A phenylalanine on a helix, with two leucines nearby, marked this site on a polymerase beta nucleotidyltransferase domain-containing protein from Candidatus Gottesmanbacteria. The binder was a nanobody, numbered here sequentially along its chain. All structures and binding effects below were computed, and however believable, none was measured.

Target: MNARTRKQQLQDELDRILPIIRDQYQPEKVFAYGSFANGVTHQWSDLDIAIVKKTNRKFLDRLQDVMMLAQSKIATEFVVYTPEEFEKMARDNYFVRDEIVEKGKLLYEKN

Starting nanobody: QVQLQESGGGLVQPGGSLRLSCAASGTLGEFSILGWYRQAPGKERELVASIFDEDSPSYAESVEGRFTISRDNVKNTLYLQMNSLKPEDTAMYYCRDFNTRSWGQGTQVTVSS

Structure prediction before any mutation:
């Protein structure tokens, strides 16, 4: 029986969920960030995904929407910003600017 | 890094009220998404309330109408006003900054039946 590394497990899960999010949720942008995206994966690492989606849904409802679509099989954390929220935070919030925009991995961008 | 410290938990009778506070070291006024989670014994943590700014609070269905989330950016403090408390609200309550994914240490709320 072949065992997959944690990094490979997270990559396999990303490969599964990214098309689902892209095609069914149709966001503006998708980033990976955190230890997986920075190449420092350990046995307890999560798959950390930031999504930018034009929507009138409240934050908690967006989170539920994405979780229902992805139905993650391994520890996956989502955060969903509107474009307006993301633009303000990318300018004024050090974590979003530094850890998501600068250090994160842009996985998908519409158009 | 942001460090978060919850307070205001305690023992209360059904129908009672509590106000939880979450103090942050650092600045909460930089357009953060903040929230409160709770974890009952043997259960997973569940998100009960979140807030981006004064016009964007959201709540889990189980607490809507009874709980109010708010923030004071001058004091770097997040609040949860809990009214009409029920025994099923008994849990450890945690605040979270969704951007940094930081957690507080938790404060216990116990609603006696």
């Amino acid at each position: 029986m072949n065992a997959r590394t944690r990094k490979q497990q997270l990559q396999d899960e990303l490969d599964r969920i990214l098309p689902i999010i892209r095609d069914q949720y149709q966001p503006e942008k998708v980033f990976a960030y955190g230890s997986f995206a920075n190449g420092v994966t350990h046995q307890w690492s999560d798959l950390d995904i930031a999504i930018v989606k034009k929507t009138n849904r409240k934050f908690l409802d967006r989170l539920q929407d994405v979780m229902m679509l992805a139905q993650s099989k391994i520890a996956t954390e989502f955060v969903v910003y509107t474009p307006e929220e993301f633009e303000k935070m990318a300018r004024d919030n050090y974590f979003v600017r530094d850890e998501i925009v600068e250090k994160g991995k842009l996985l998908y961008e519409k158009n | 890094q942001v460090q978060l410290q919850e307070s205001g938990g305690g023992l209360v009778q059904p129908g009672g009220s509590l106000r939880l506070s979450c103090a942050a070291s650092g600045t909460l006024g930089e357009f953060s998404i903040l929230g409160w989670y709770r974890q009952a014994p043997g259960k997973e943590r569940e998100l009960v309330a979140s807030i981006f700014d004064e016009d964007s609070p959201s709540y889990a269905e189980s607490v809507e109408g009874r709980f109010t989330i708010s923030r004071d950016n001058v004091k770097n403090t997040l609040y949860l006003q809990m009214n009409s408390l029920k025994p099923e609200d008994t849990a450890m309550y945690y605040c979270r900054d969704f951007n940094t994914r930081s957690w507080g240490q938790g404060t216990q709320v116990t609603v006696s039946s």

That phenylalanine, the target's F59, lay against the binder's I33, S50 and F98. Each step changed the reference, the best design so far, beginning with this nanobody.

## Step 1: Positions 59 and 98

Y59Q/F98W gave a large predicted loss. The binder's Y59 had grazed target L60, and F98 in CDR3 had rested on target F59. The variant could not be placed reliably. Tryptophan may have been too bulky, but neither change was tested alone.

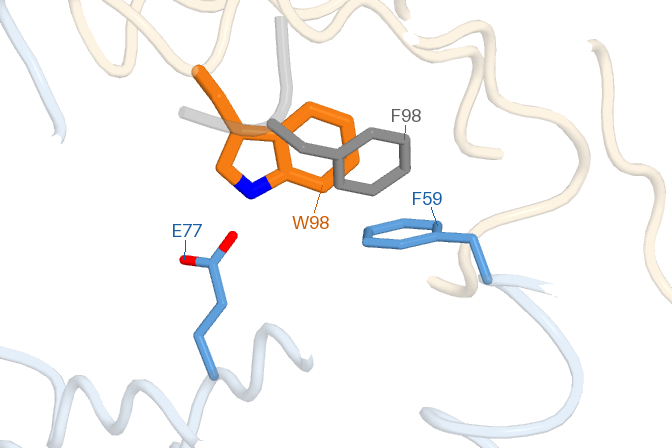
F98W near target F59 and E77, with the old side chain gray, the new one orange and target residues blue. These views use one predicted model apiece and draw its polar contacts as dashes; the text follows the consensus of the predictions, so the two can differ.

## Step 2: Positions 52 and 99

With F52V/N99P, predicted affinity increased greatly, making this the reference. In CDR2, valine kept contact with target E85 but left M89. In CDR3, proline traded a hydrogen bond to target Y81 for wider packing against M89, N93, F95 and V96. Its rigid, nonpolar ring may have suited this largely hydrophobic patch, though the pair shared the credit.

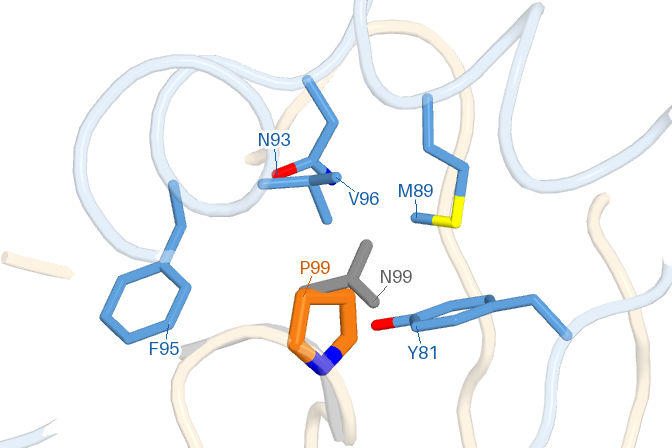
N99P with target Y81, M89, N93, F95 and V96.

## Step 3: Position 56

S56D was predicted to be beneficial and was kept. The CDR2 serine had no lasting contact, whereas aspartate formed a salt bridge with target K58. That attraction apparently outweighed repulsion from the target's nearby E85.

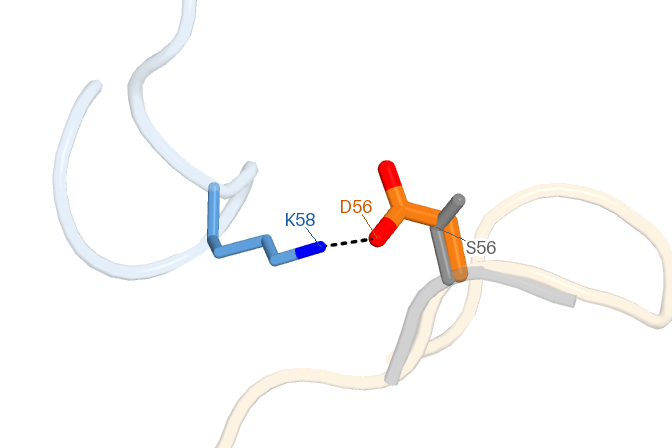
S56D beside target K58.

## Step 4: Positions 33, 59, 96 and 98

I33F/Y59Q/R96Q/F98R was expected to be a much weaker binder, and its placement was uncertain. I33 in CDR1 had nestled against target F59, Y81 and M89, R96 had paired with target E77, and F98 had touched target F59 and L63. Extra bulk, a lost salt bridge or a charge on hydrophobic surface could each have contributed.

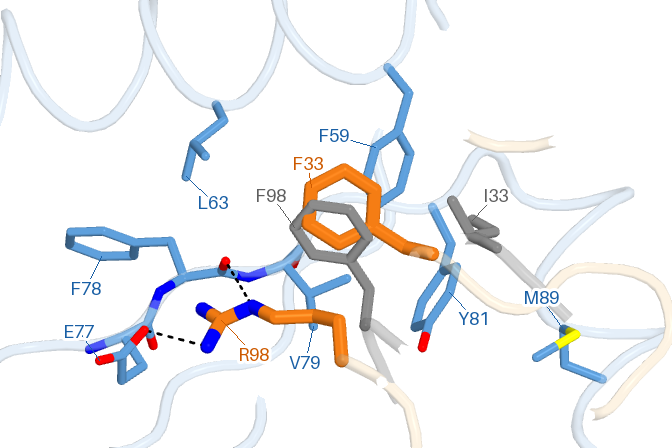
I33F and F98R among target F59, L63, E77, Y81 and M89.

## Step 5: Position 96

R96G was predicted to be very harmful. Glycine removed the CDR3 salt bridge to target E77. The binder's R101 paired with E77 instead, which suggested that a replacement charge was not enough, or that glycine also loosened the loop.

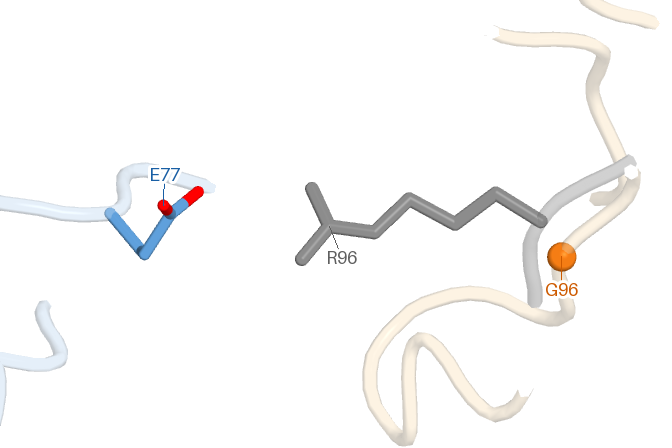
R96G and target E77.

## Step 6: Position 56

Predicted affinity fell sharply with D56W. Tryptophan lay against target E85 but forfeited the salt bridge to K58, and the binder's F31 lost its packing on target K88 and M89. As in step 3, negative charge seemed to suit this position.

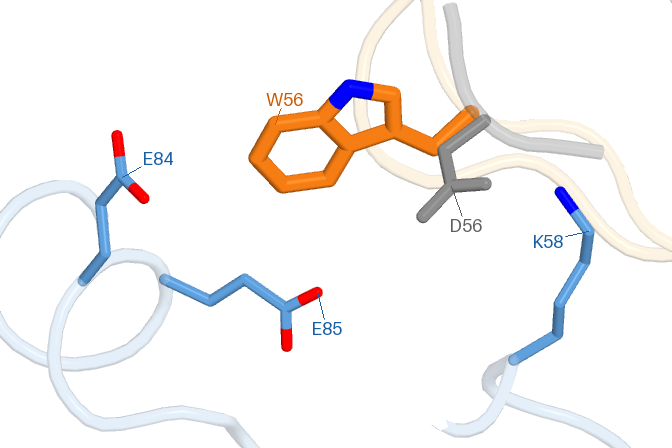
D56W near target K58, E84 and E85.

## Step 7: Positions 30, 31, 52 and 99

A large predicted loss followed E30R/F31Y/V52F/P99N. In CDR1, R30 lost glutamate's hydrogen bond to the backbone of target Y94, while Y31 kept its packing on target K88 and M89. The other changes restored the starting contacts at 52 and 99, so undoing step 2 may have explained much of the loss.

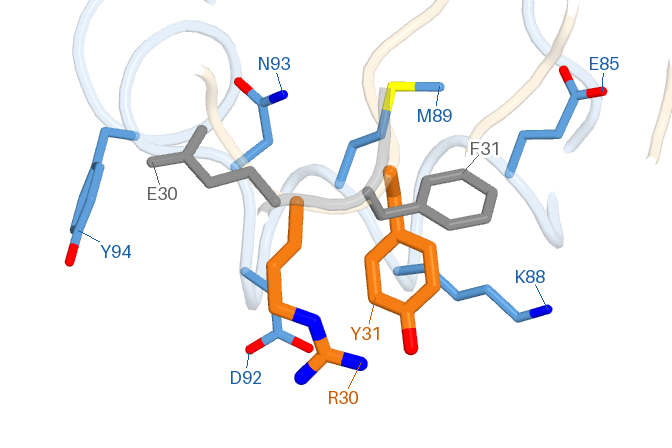
F31Y and E30R with target K88, M89, D92, N93 and Y94.

## Step 8: Position 98

F98M was predicted to be strongly deleterious. Methionine still reached target F59 but no longer L63, and the binder's R101 lost some packing too. Since both side chains are hydrophobic, the shape and rigidity of the phenyl ring probably mattered.

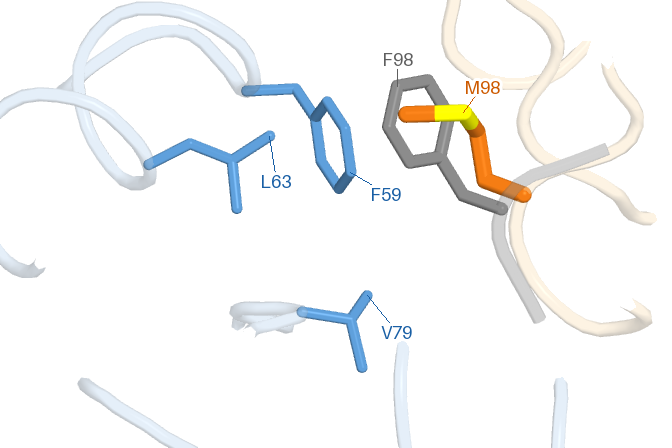
F98M beside target F59, L63 and V79.

## Step 9: Positions 30, 31, 32 and 56

E30S/F31I/S32Y/D56S brought a steep decrease in predicted affinity. Y32 took over the packing on target K88 and M89 as I31 disengaged. However, hydrogen bonds from CDR1 to target N93 and Y94 vanished, as did the salt bridge to target K58. Moving the ring along the loop apparently did not cover these losses.

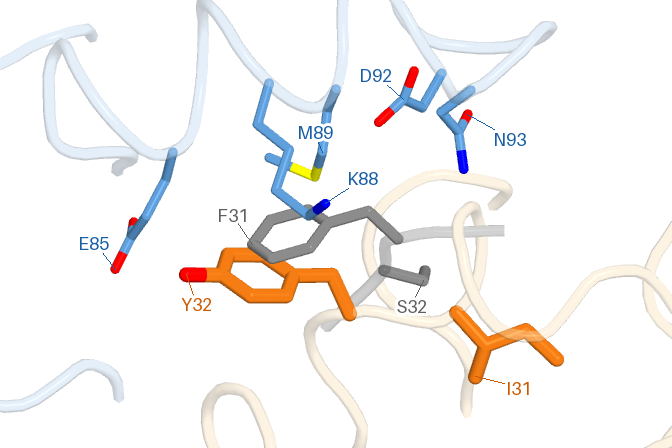
S32Y and F31I near target K88, M89, D92 and N93.

## Step 10: Positions 32 and 59

S32E/Y59N was expected to bind far more weakly. E32 hydrogen-bonded to target N93, but backbone-mediated hydrogen bonds from binder F31 to N93 and from binder S58 to target L60 disappeared. The binder's E30 also approached target D92, possibly adding repulsion. N59, like the tyrosine, only brushed target L60.

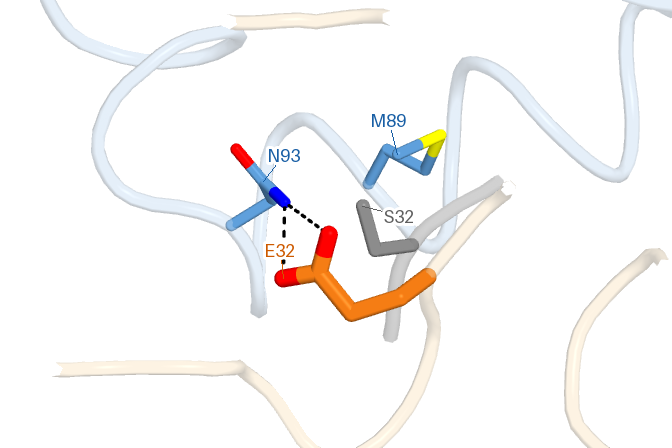
S32E with target M89 and N93.

## Step 11: Positions 28 and 100

L28D/T100S was predicted to be neutral, and the reference stayed. Position 28 in CDR1 made no persistent contact either way. In CDR3, serine met target F95 as threonine had, so the methyl group seemed dispensable.

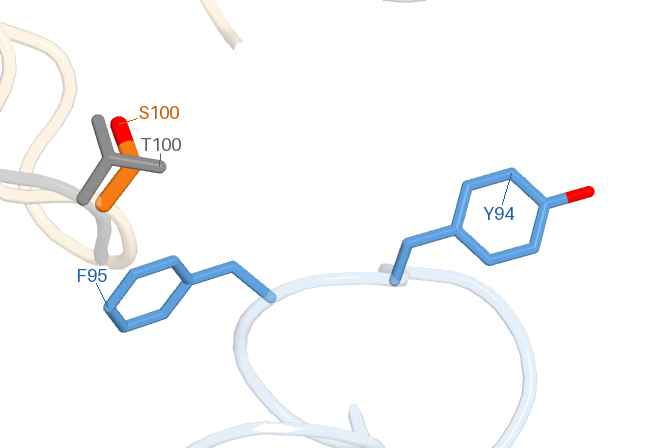
T100S beside target Y94 and F95.

## Step 12: Positions 29, 57, 100 and 101

G29L/P57I/T100S/R101G produced a predicted gain and became the reference. L29 stayed clear of the target, and S100 remained on target F95. Unlike proline, I57 had a backbone NH to offer, and its backbone hydrogen-bonded to target K58. The binder's D56 exchanged its K58 salt bridge for one with target R62 and bonded to the F59 backbone. A better-seated CDR2 may have offset the loss of R101's contacts with target Y33 and D48, though no change was isolated.

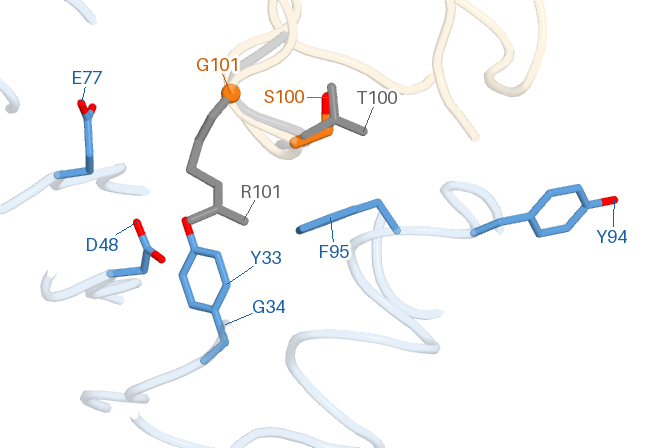
R101G and T100S with target Y33, D48, E77 and F95.

## Step 13: Positions 33 and 55

I33A/D55T was predicted to be harmful. Alanine retained target F59 but fell short of Y81 and M89. Position 55 in CDR2 skimmed target K58 before and after, leaving lost hydrophobic packing as the likelier cause.

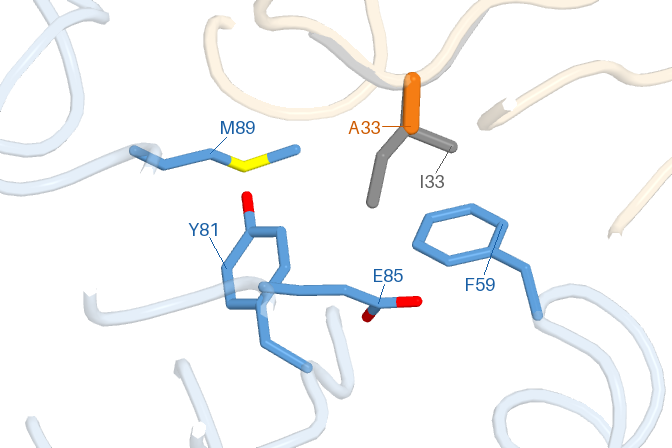
I33A among target F59, Y81, E85 and M89.

## Step 14: Positions 56, 58, 99 and 100

For D56T/S58E/P99T/S100Y, the predicted loss was large. The changes removed the charge paired with target R62, put one where serine had met target L60, and replaced the small residues on target V96 and F95. With no dependable model of the complex, the cause remained open.

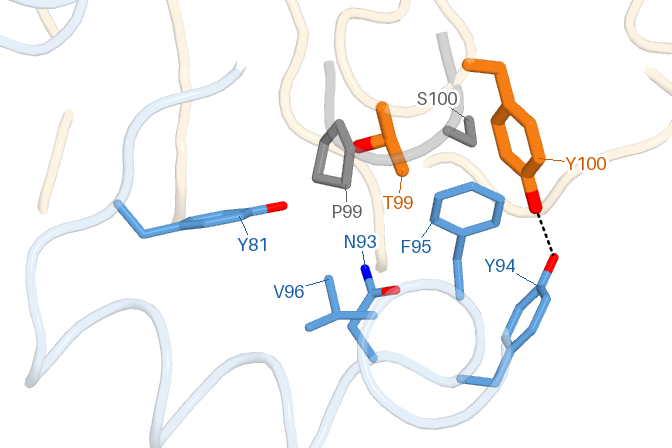
P99T and S100Y near target Y81, N93, Y94, F95 and V96.

## Step 15: Positions 28, 52, 56 and 99

Predicted affinity decreased with L28D/V52I/D56N/P99N. D28 made no steady contact, I52 kept target F59 but left E85, and N99 regained its hydrogen bond to target Y81. Uncharged N56 lost both the salt bridge to target R62 and the bond to the F59 backbone, plausibly the main cost.

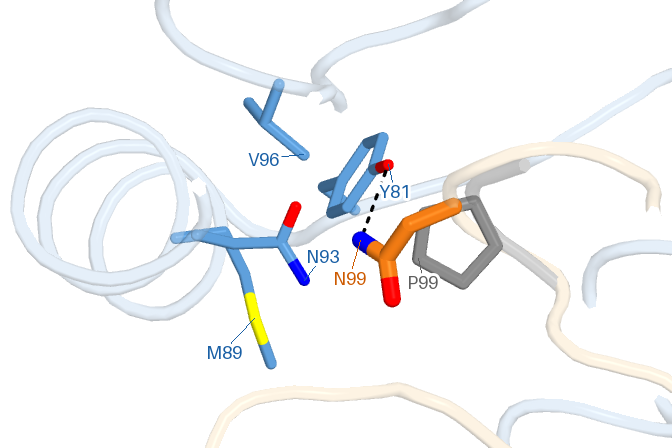
P99N with target Y81, M89, N93 and V96.

## Step 16: Positions 32 and 50

S32T/S50M was predicted to be deleterious. T32 hydrogen-bonded to target N93, and M50 in CDR2 pressed against target F59 and L60. Yet the binder's D56 lost target R62, and S58 lost its packing on L60, as if the longer methionine had nudged CDR2 aside.

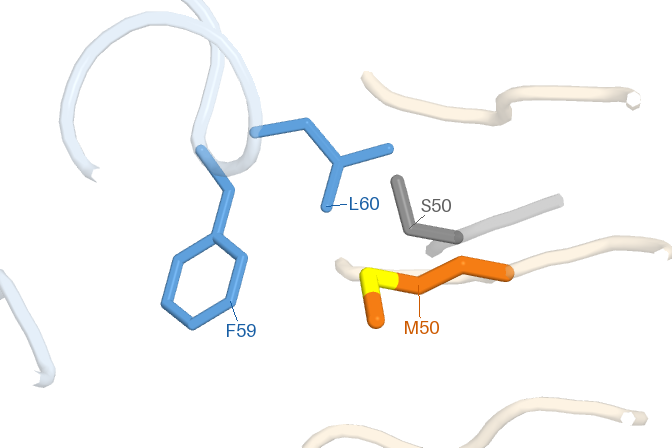
S50M against target F59 and L60.

## What the predictions favored

The best design came from step 12 and was expected to be a much stronger binder than the start, with a confidently modelled interface. It carried G29L/F52V/S56D/P57I/N99P/T100S/R101G.

Final nanobody: QVQLQESGGGLVQPGGSLRLSCAASGTLLEFSILGWYRQAPGKERELVASIVDEDDISYAESVEGRFTISRDNVKNTLYLQMNSLKPEDTAMYYCRDFPSGSWGQGTQVTVSS

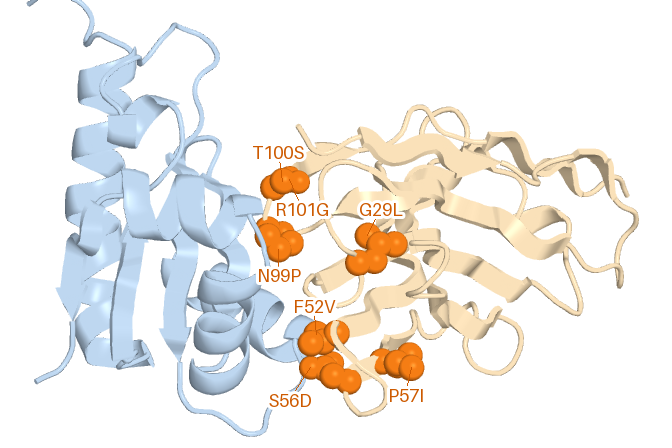
The whole final complex, with the target pale blue, the binder pale orange and side chains differing from the start as orange spheres.

The predictions favored hydrophobic cover for target F59, with charge pairs on either side. The clearest evidence came from single changes: phenylalanine at binder position 98 against target F59, arginine at 96 for target E77, and aspartate at 56 for target K58 or R62.

Combined changes gave softer support for isoleucine at binder position 33, valine at 52, proline at 99 against target V96, and an available backbone NH at 57. The binder's F31 held the edge at target K88, D92 and N93, while L47 and S58 covered target L60. Serine or threonine served at binder position 100, and arginine at 101 was not essential.

The predictions argued against removing the binder's charge at 56 or 96, or replacing its ring at 98. More tentatively, they disfavored resizing 33, adding bulk at 50, and gaining a new contact at the expense of established ones.